The site on this target, a DUF402 domain-containing protein from a Chloroflexota bacterium, posed a mixed chemical problem. Aromatic side chains lay among polar groups and charges of both signs, so a binder had to cover greasy surface without stranding a charge or a hydrogen-bonding group. Nothing was tested at the bench: all structures and binding effects here were computed.

Target sequence: MHVAAPRSILFRSVFRGRVIYATPAWLLEEAADHVVIGLVAGSETAQLADGRSVQLERLANGTERLEPTPWHTTHCVWLMPFDVAYAIGHFWNAATGEFLGHYVNLQAPLRRTTLGFDAMDHVLDIVVDADGRWHWKDEDELAEAVRLGIFSADEAIAIRAEGERVVAQLDDLLPTGWETWWPDPTWPTLRLPADWRHVDR

Starting nanobody: EVQLVESGGGLVQTGGSLRLSCTASGSLSGFLEMGWYRQVPGTQYELVAGINKDGDANYEDSVKGRFTISRDNAKNTLYLQMNSLKPEDTGMYYCAGSIFPNRYDSWGQGTQVTVSS

Co-folded model of the target and the binder:
Amino acid sequence: MHVAAPRSILFRSVFRGRVIYATPAWLLEEAADHVVIGLVAGSETAQLADGRSVQLERLANGTERLEPTPWHTTHCVWLMPFDVAYAIGHFWNAATGEFLGHYVNLQAPLRRTTLGFDAMDHVLDIVVDADGRWHWKDEDELAEAVRLGIFSADEAIAIRAEGERVVAQLDDLLPTGWETWWPDPTWPTLRLPADWRHVDR
Amino acid sequence: EVQLVESGGGLVQTGGSLRLSCTASGSLSGFLEMGWYRQVPGTQYELVAGINKDGDANYEDSVKGRFTISRDNAKNTLYLQMNSLKPEDTGMYYCAGSIFPNRYDSWGQGTQVTVSS
């Protein structure tokens, strides 16, 4: 028996009114205090098609180039509470079902939009491998973002402090109840909607 | 940041072969996923082939059976063997790698492949 596809939405990172990342996703749960979205291998995403340091230079200059880029190897579920500055992801190899670990995306608090949800990516992230060990990701890039004026020094301190608060409570945050989710293979491949670049006022 | 540099592109006749290389400035073992993309400038990127950390490969339908992706972790190099090339394979080929599984963190500057009739 095939389950009907959930509603699809668009999740974006938006910087100074410009979209810098966009992914269609399945809306798996919507509660008063959080949402859960599923990103499926094969989905059409819009990403910066440059190496990380060039990406930051382009963001600082307002010359970012977002290209539709298919994603093809993993499925993931993001639990995104409202009114906090992070999201928790669970990740699997799409071909084998192997659990690959958790990711904490540090980001601006989630904002509802006409197309779905927006949150500015804060560059610094926490990776938790399948063994439960964690480490920072993109520390050098956060420092570079400050040097380029994308974030102030005070903003970078606040971003790091939020990450430290998340680390202190990882054992409480990582269990989400979505650890056995898997997309129905009959659901359509998700594509970017035509107006994915439009940012609400 | 791990830098990726492509090489091996060029001009080749229909039916010919090329082998693209993507050399990393650091270890490939940190990438959960790597892939080859191609583009005619001003158009969307097309995924050509991907390969995960375990060596499982996937291919775009139009290249299946003709192209082979592989990685050599000892040489920090990703390869794309392209056989039975067609004019439709013409484009700029990019190598990309992901340290985290929902986006690419590294992209090369590309290498041109031109297939003449």
């Amino acid at each position: 028996m095939h389950v009907a596809a959930p509603r699809s939405i668009l999740f974006r990172s938006v910087f100074r009114g410009r979209v810098i990342y966009a992914t269609p996703a399945w809306l798996l749960e919507e509660a008063a205090d959080h949402v859960v979205i599923g990103l499926v291998a094969g989905s059409e995403t819009a990403q910066l098609a440059d190496g990380r340091s060039v990406q930051l230079e382009r963001l600082a200059n307002g010359t970012e180039r977002l290209e539709p880029t298919p994603w093809h190897t993993t499925h993931c579920v993001w639990l995104m509470p409202f009114d906090v500055a992070y999201a928790i992801g669970h990740f699997w190899n799409a071909a084998t079902g192997e659990f690959l670990g958790h990711y904490v995306n540090l980001q601006a608090p989630l904002r509802r939009t006409t197309l779905g949800f927006d949150a500015m990516d804060h560059v610094l992230d926490i990776v938790v491998d399948a063994d439960g060990r964690w480490h920072w990701k993109d520390e050098d890039e956060l420092a570079e973002a400050v040097r380029l004026g994308i974030f102030s020094a005070d903003e970078a301190i606040a971003i790091r402090a939020e990450g430290e608060r998340v680390v202190a409570q990882l054992d409480d945050l990582l269990p989400t109840g979505w650890e056995t989710w898997w997309p129905d293979p009959t659901w359509p491949t998700l594509r970017l909607p035509a107006d994915w670049r439009h940012v609400d006022r | 940041e791990v830098q990726l540099v492509e090489s091996g592109g060029g001009l080749v006749q229909t039916g010919g072969s090329l082998r693209l290389s993507c050399t990393a400035s650091g270890s490939l073992s940190g990438f959960l996923e790597m892939g080859w993309y191609r583009q005619v400038p001003g158009t969307q990127y097309e995924l050509v082939a991907g390969i995960n950390k375990d060596g499982d490969a996937n291919y775009e339908d139009s290249v299946k059976g003709r192209f082979t992706i592989s990685r050599d972790n000892a040489k920090n190099t990703l390869y794309l063997q392209m056989n039975s090339l067609k004019p439709e394979d013409t484009g700029m080929y990019y190598c990309a790698g992901s340290i985290f599984p929902n986006r690419y963190d590294s992209w090369g500057q590309g290498t041109q492949v031109t297939v003449s009739s």

Positions run sequentially along each chain, without antibody numbering. Every mutation was in the nanobody, and each variant was compared with the parent, the best design up to that point.

## Variant 1: position 52

Modelling N to L at position 52, in CDR2, suggested better binding. The asparagine had only grazed target N93, whereas leucine rested against both T73 and N93, and binder D56 gained a hydrogen bond to N93. A nonpolar side chain probably covered this patch more effectively. This variant became the parent.

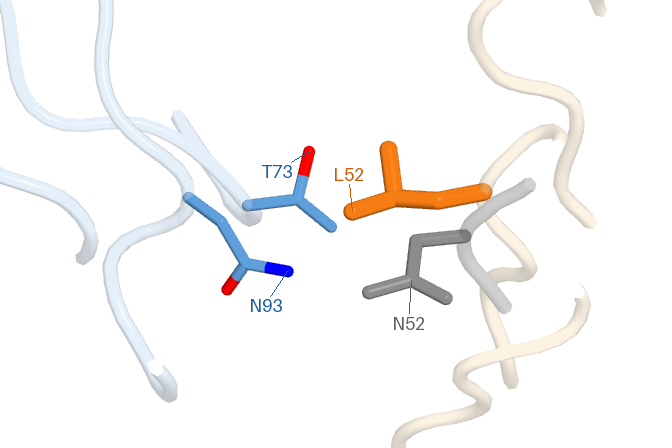
N to L at position 52 beside target T73 and N93, with the old side chain gray, the new one orange and target residues blue. In every panel, a dashed line is a polar contact in that particular model; only those that persist from model to model count as bonds in the text.

## Variant 2: all three loops

The combined effect of E to M at position 33, L to Y at 52, D to I at 56 and R to S at 103 was much weaker predicted binding. No reliable pose emerged. The replaced side chains had supplied hydrogen bonds to target H72, T73 and N93 and a salt bridge to D121, but blame could not be apportioned.

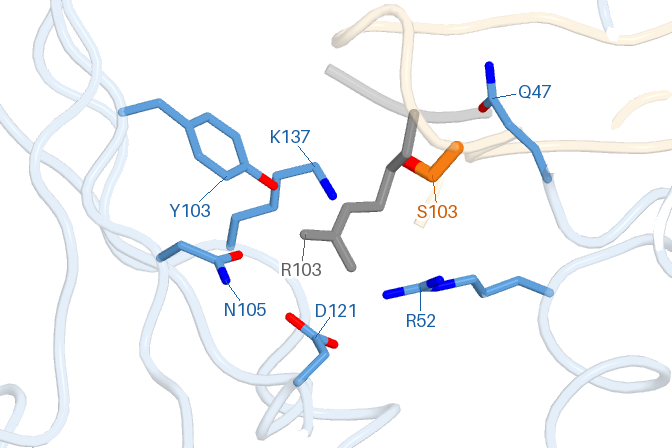
R to S at position 103, with target R52, D121 and K137.

## Variant 3: positions 32, 56 and 104

For this binder, L to I at position 32, D to G at 56 and Y to N at 104 were predicted to hinder binding. Isoleucine settled against target L100, but glycine gave up the hydrogen bond to N93. At 104, packing on target Q47 and T69 gave way to a backbone hydrogen bond with Q47. The losses apparently outweighed the gains.

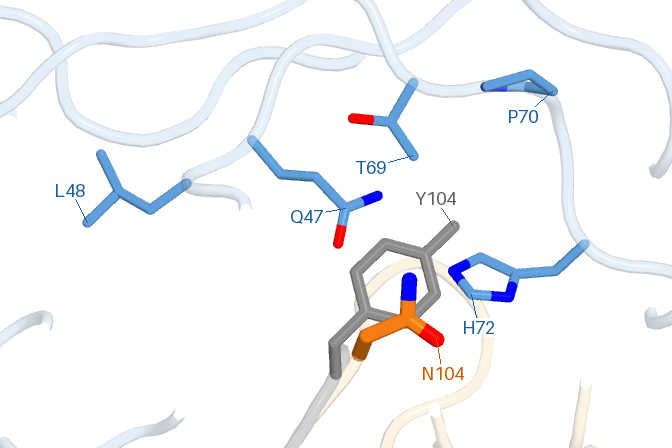
Y to N at position 104, with target Q47 and T69.

## Variant 4: position 102

Against the parent, N to D at position 102, in CDR3, likely lost on binding. Asparagine had lain against target F91 and Y103 and hydrogen-bonded to the latter; aspartate contacted W78 instead. The two are nearly the same size, so the probable cost was a charge among aromatic rings with no compensating partner.

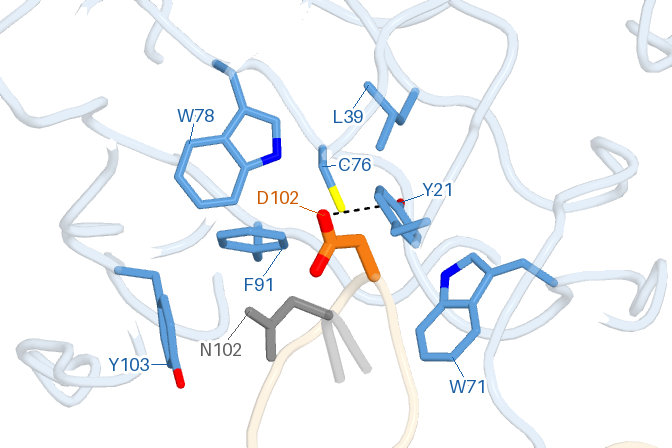
N to D at position 102, with target W78, F91 and Y103.

## Variant 5: positions 52, 101 and 104

Next came L to T at position 52, P to G at 101 and Y to W at 104, which hurt predicted binding. The pose shifted. Threonine scarcely reached target T73, glycine lost proline's packing on T74 and F91, and tryptophan only brushed Q47 and T69. Packing had thinned at every mutated position.

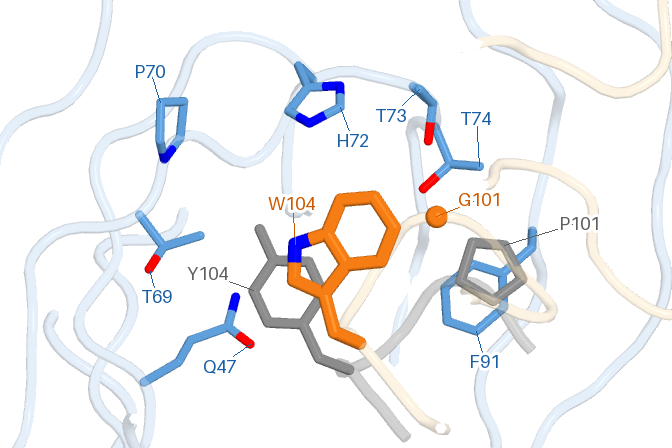
Y to W at position 104 and P to G at 101, with target Q47, T69, T74 and F91.

## Variant 6: positions 32, 104 and 105

Computed affinity after L to I at position 32, Y to D at 104 and D to Y at 105 was reduced. Position 32 stayed marginal. In a shifted pose, the new aspartate paired with target R52 and K137 but also approached the acidic D125 and D138. Position 105 lost its K137 salt bridge and its backbone bond to R52, so relocating the charge may have cost more than it returned.

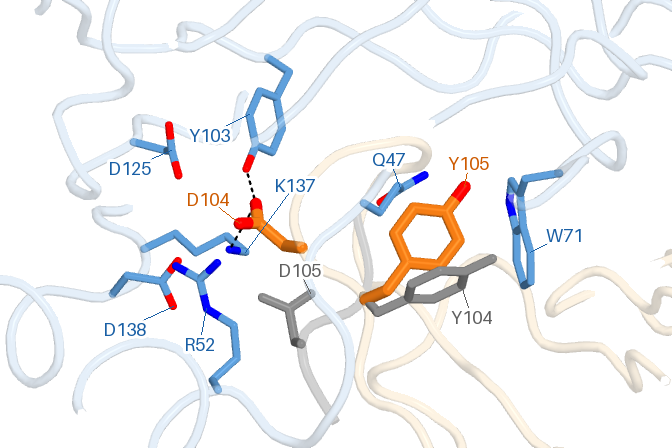
Y to D at position 104 and D to Y at 105, with target R52, D125, K137 and D138.

## Variant 7: CDR2 and CDR3

Modelling D to K at position 54, I to W at 99, N to E at 102 and S to K at 106 suggested far poorer binding. The lysines formed salt bridges with target E98 and E141, and tryptophan kept the contact with K137. However, glutamate put a charge against target W78 and Y103, and binder W107 left A49 and D50. New salt bridges did not ensure a better design.

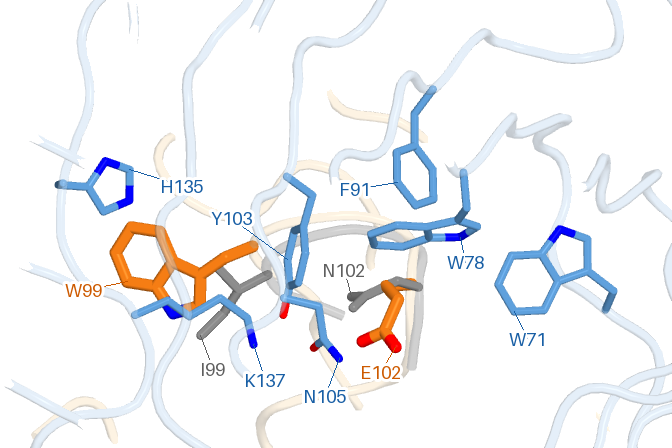
N to E at position 102 and I to W at 99, with target W78, Y103 and K137.

## Variant 8: positions 99 and 100

The effect of I to V at position 99 with F to Y at 100 was predicted binding comparable to the parent's. Valine still met target K137. Tyrosine hydrogen-bonded to W78 and stayed on Y103, but lost phenylalanine's other contacts, including F91 and V127. The trade seemed roughly even, and the parent was retained.

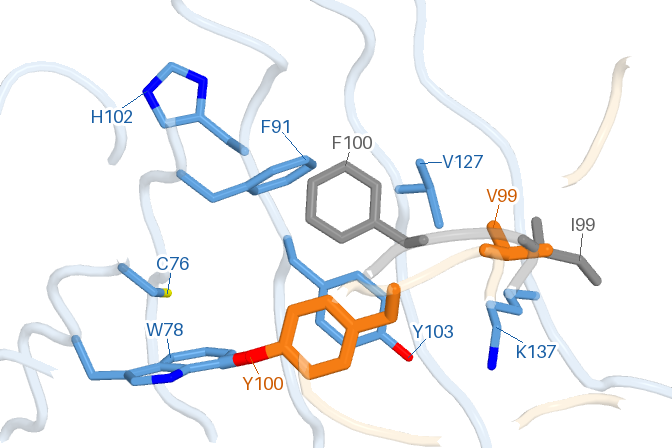
F to Y at position 100 and I to V at 99, with target W78, Y103 and K137.

## Variant 9: positions 33, 56, 100 and 102

Together, E to V at position 33, D to T at 56, F to Y at 100 and N to S at 102 helped binding in the model. Valine exchanged hydrogen bonds to target H72 and T73 for packing on W71. Threonine kept the N93 hydrogen bond and added packing there. Tyrosine lay on target Y103, while the small, neutral serine bonded through its backbone to Y21. No single mutation could take the credit, and all were carried forward.

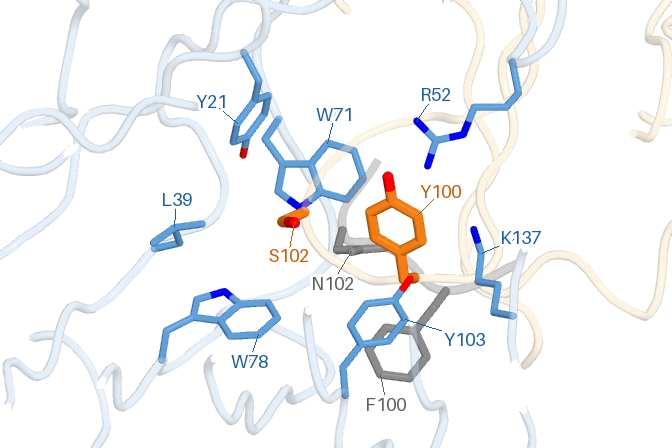
F to Y at position 100 and N to S at 102, with target Y21 and Y103.

## Variant 10: positions 50, 100 and 103

Against the new parent, G to P at position 50, Y to S at 100 and R to P at 103 likely lost by a wide margin. The pose moved, with P50 reaching target A95 and P103 meeting W78, F91 and Y103. Serine held no lasting contact, and the salt bridge to target D121 disappeared. Removing an aromatic and a charged anchor together was a plausible cause.

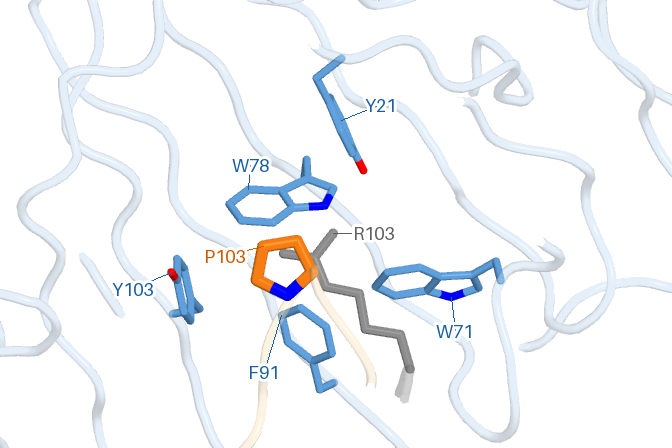
R to P at position 103, with the old binder overlaid on the new pose, beside target W78, F91 and Y103.

## Variant 11: positions 35 and 102

Then came G to L at position 35 and S to D at 102, which badly hurt predicted binding. Leucine hardly touched the target. Aspartate kept the backbone bond to target Y21 but pressed its charge against Y21 and W78. This echoed variant 4, although leucine's bulk could also have contributed.

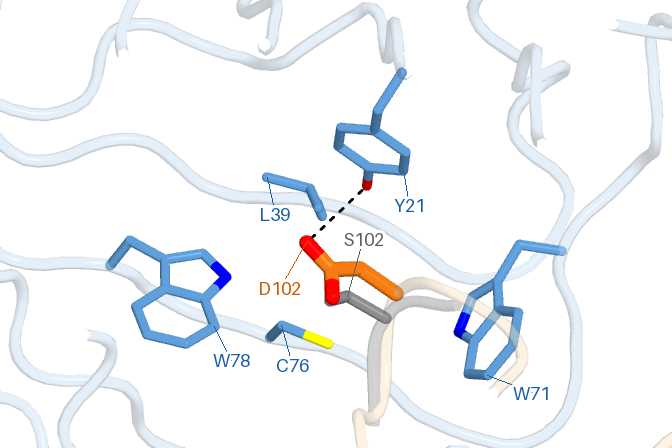
S to D at position 102, with target Y21 and W78.

## Variant 12: positions 98 and 101

Expected affinity after S to A at position 98 and P to S at 101 improved. The mutated residues' own contacts did not explain this: alanine merely skimmed target W71, and serine kept only proline's contact with Y103. Nearby, binder Y100 gained target G101 and V127, and binder S102 bonded to Q47, so the loop may have settled more favorably. This became the parent.

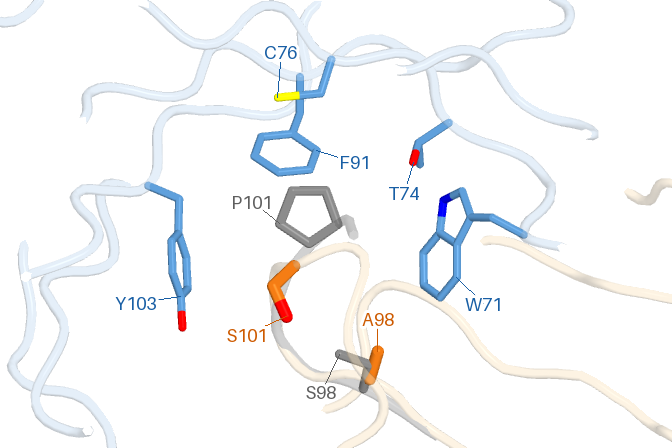
P to S at position 101 and S to A at 98, with target W71, F91 and Y103.

## Variant 13: positions 33, 50, 52 and 104

Modelling V to I at position 33, G to A at 50, L to G at 52 and Y to W at 104 suggested much poorer binding. Isoleucine moved from target W71 to T73, and alanine added little. Glycine abandoned the T73 and N93 patch, and binder T56 also lost N93, consistent with leucine supporting that region. Tryptophan stayed on target W71 but lacked tyrosine's hydrogen bonds to H72 and Q55.

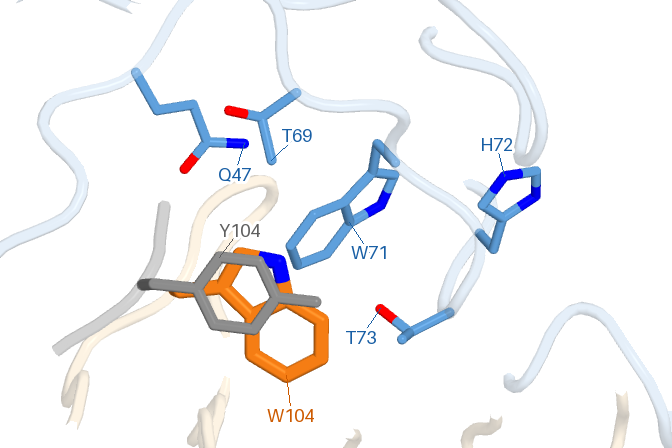
Y to W at position 104, with target Q47, W71, H72 and T73.

## Variant 14: positions 53 and 104

The effect of K to R at position 53 with Y to V at 104 was a large drop in predicted binding. Neither residue at 53 made steady contact. Valine kept target Q47 and W71 but lost the bonds to H72 and Q55, and binder Y100 slipped off target G101. These changes did not clearly account for so large a drop.

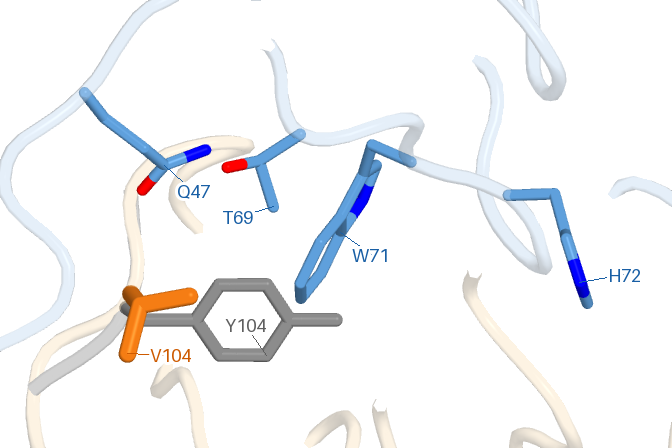
Y to V at position 104, with target Q47, W71 and H72.

## Variant 15: positions 32, 58 and 104

For this binder, L to N at position 32, N to E at 58 and Y to V at 104 were predicted to help. Position 32 loosened its contact with target L100. At 58, where asparagine had barely reached, the longer glutamate lay along target H72 and T73 and hydrogen-bonded to the T73 backbone. Valine this time preserved the backbone bonds to both Q47 and Q55, and binder Y37 bonded to target H72. Valine's effect thus seemed to depend on its companions. All three mutations were kept.

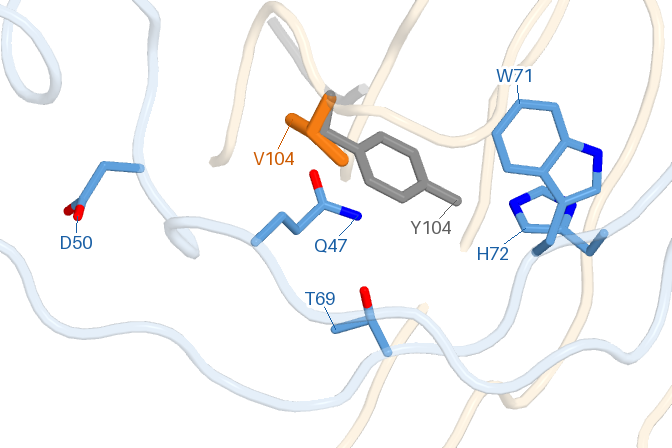
Y to V at position 104, with target Q47, W71 and H72.

## Variant 16: positions 32, 103 and 104

Against that parent, N to Y at position 32, R to F at 103 and V to G at 104 likely lost heavily. No dependable pose was found. Phenylalanine could not replace arginine's salt bridge to target D121, and glycine may have loosened the backbone that had bonded to Q47 and Q55, but neither explanation was tested alone.

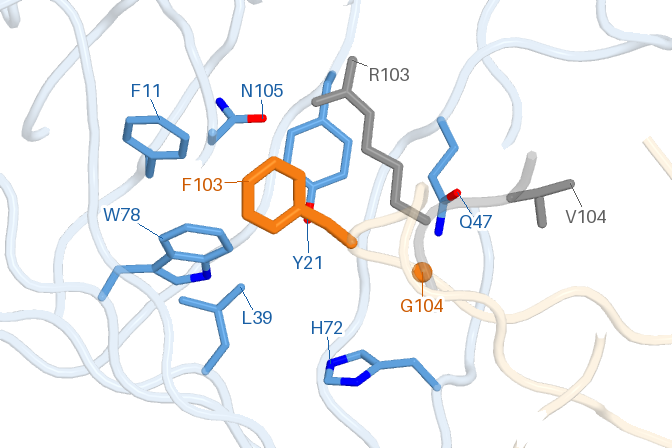
R to F at position 103 and V to G at 104, with target Y21 and Q47.

## What the target wanted

Variant 15 was the best design overall, with a confidently modelled interface and far better predicted binding than the start.

Final nanobody: EVQLVESGGGLVQTGGSLRLSCTASGSLSGFNVMGWYRQVPGTQYELVAGILKDGTAEYEDSVKGRFTISRDNAKNTLYLQMNSLKPEDTGMYYCAGAIYSSRVDSWGQGTQVTVSS

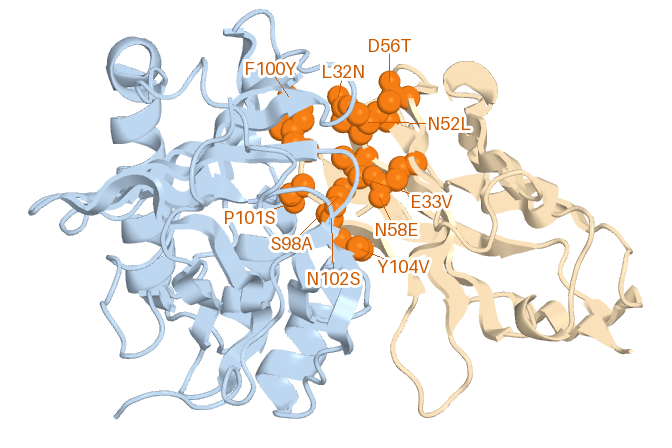
The final complex, with the target pale blue, the binder pale orange and side chains that differ from the start as orange spheres.

The predictions favored an aromatic residue at binder position 100, lying among target F91, Y103 and V127, followed by small, neutral residues at 101 and 102. They also favored R103 and D105 on the binder, paired with target D121 and K137, and backbone bonds from position 104 to target Q47 and Q55. In CDR2, the preferred set was leucine at 52, threonine at 56 and glutamate at 58, covering target H72, T73 and N93. The binder's framework residues E1, Y37, Q44, Y45, L47 and W107 also carried the interface, but were never varied.

The clearest thing to avoid was an acid at binder position 102, among the target's aromatic rings. Every variant that replaced the binder's L52 or R103 also fared worse in the model, though always alongside other mutations. Only leucine's gain at 52 and aspartate's cost at 102 were isolated; the other preferences rested on combinations.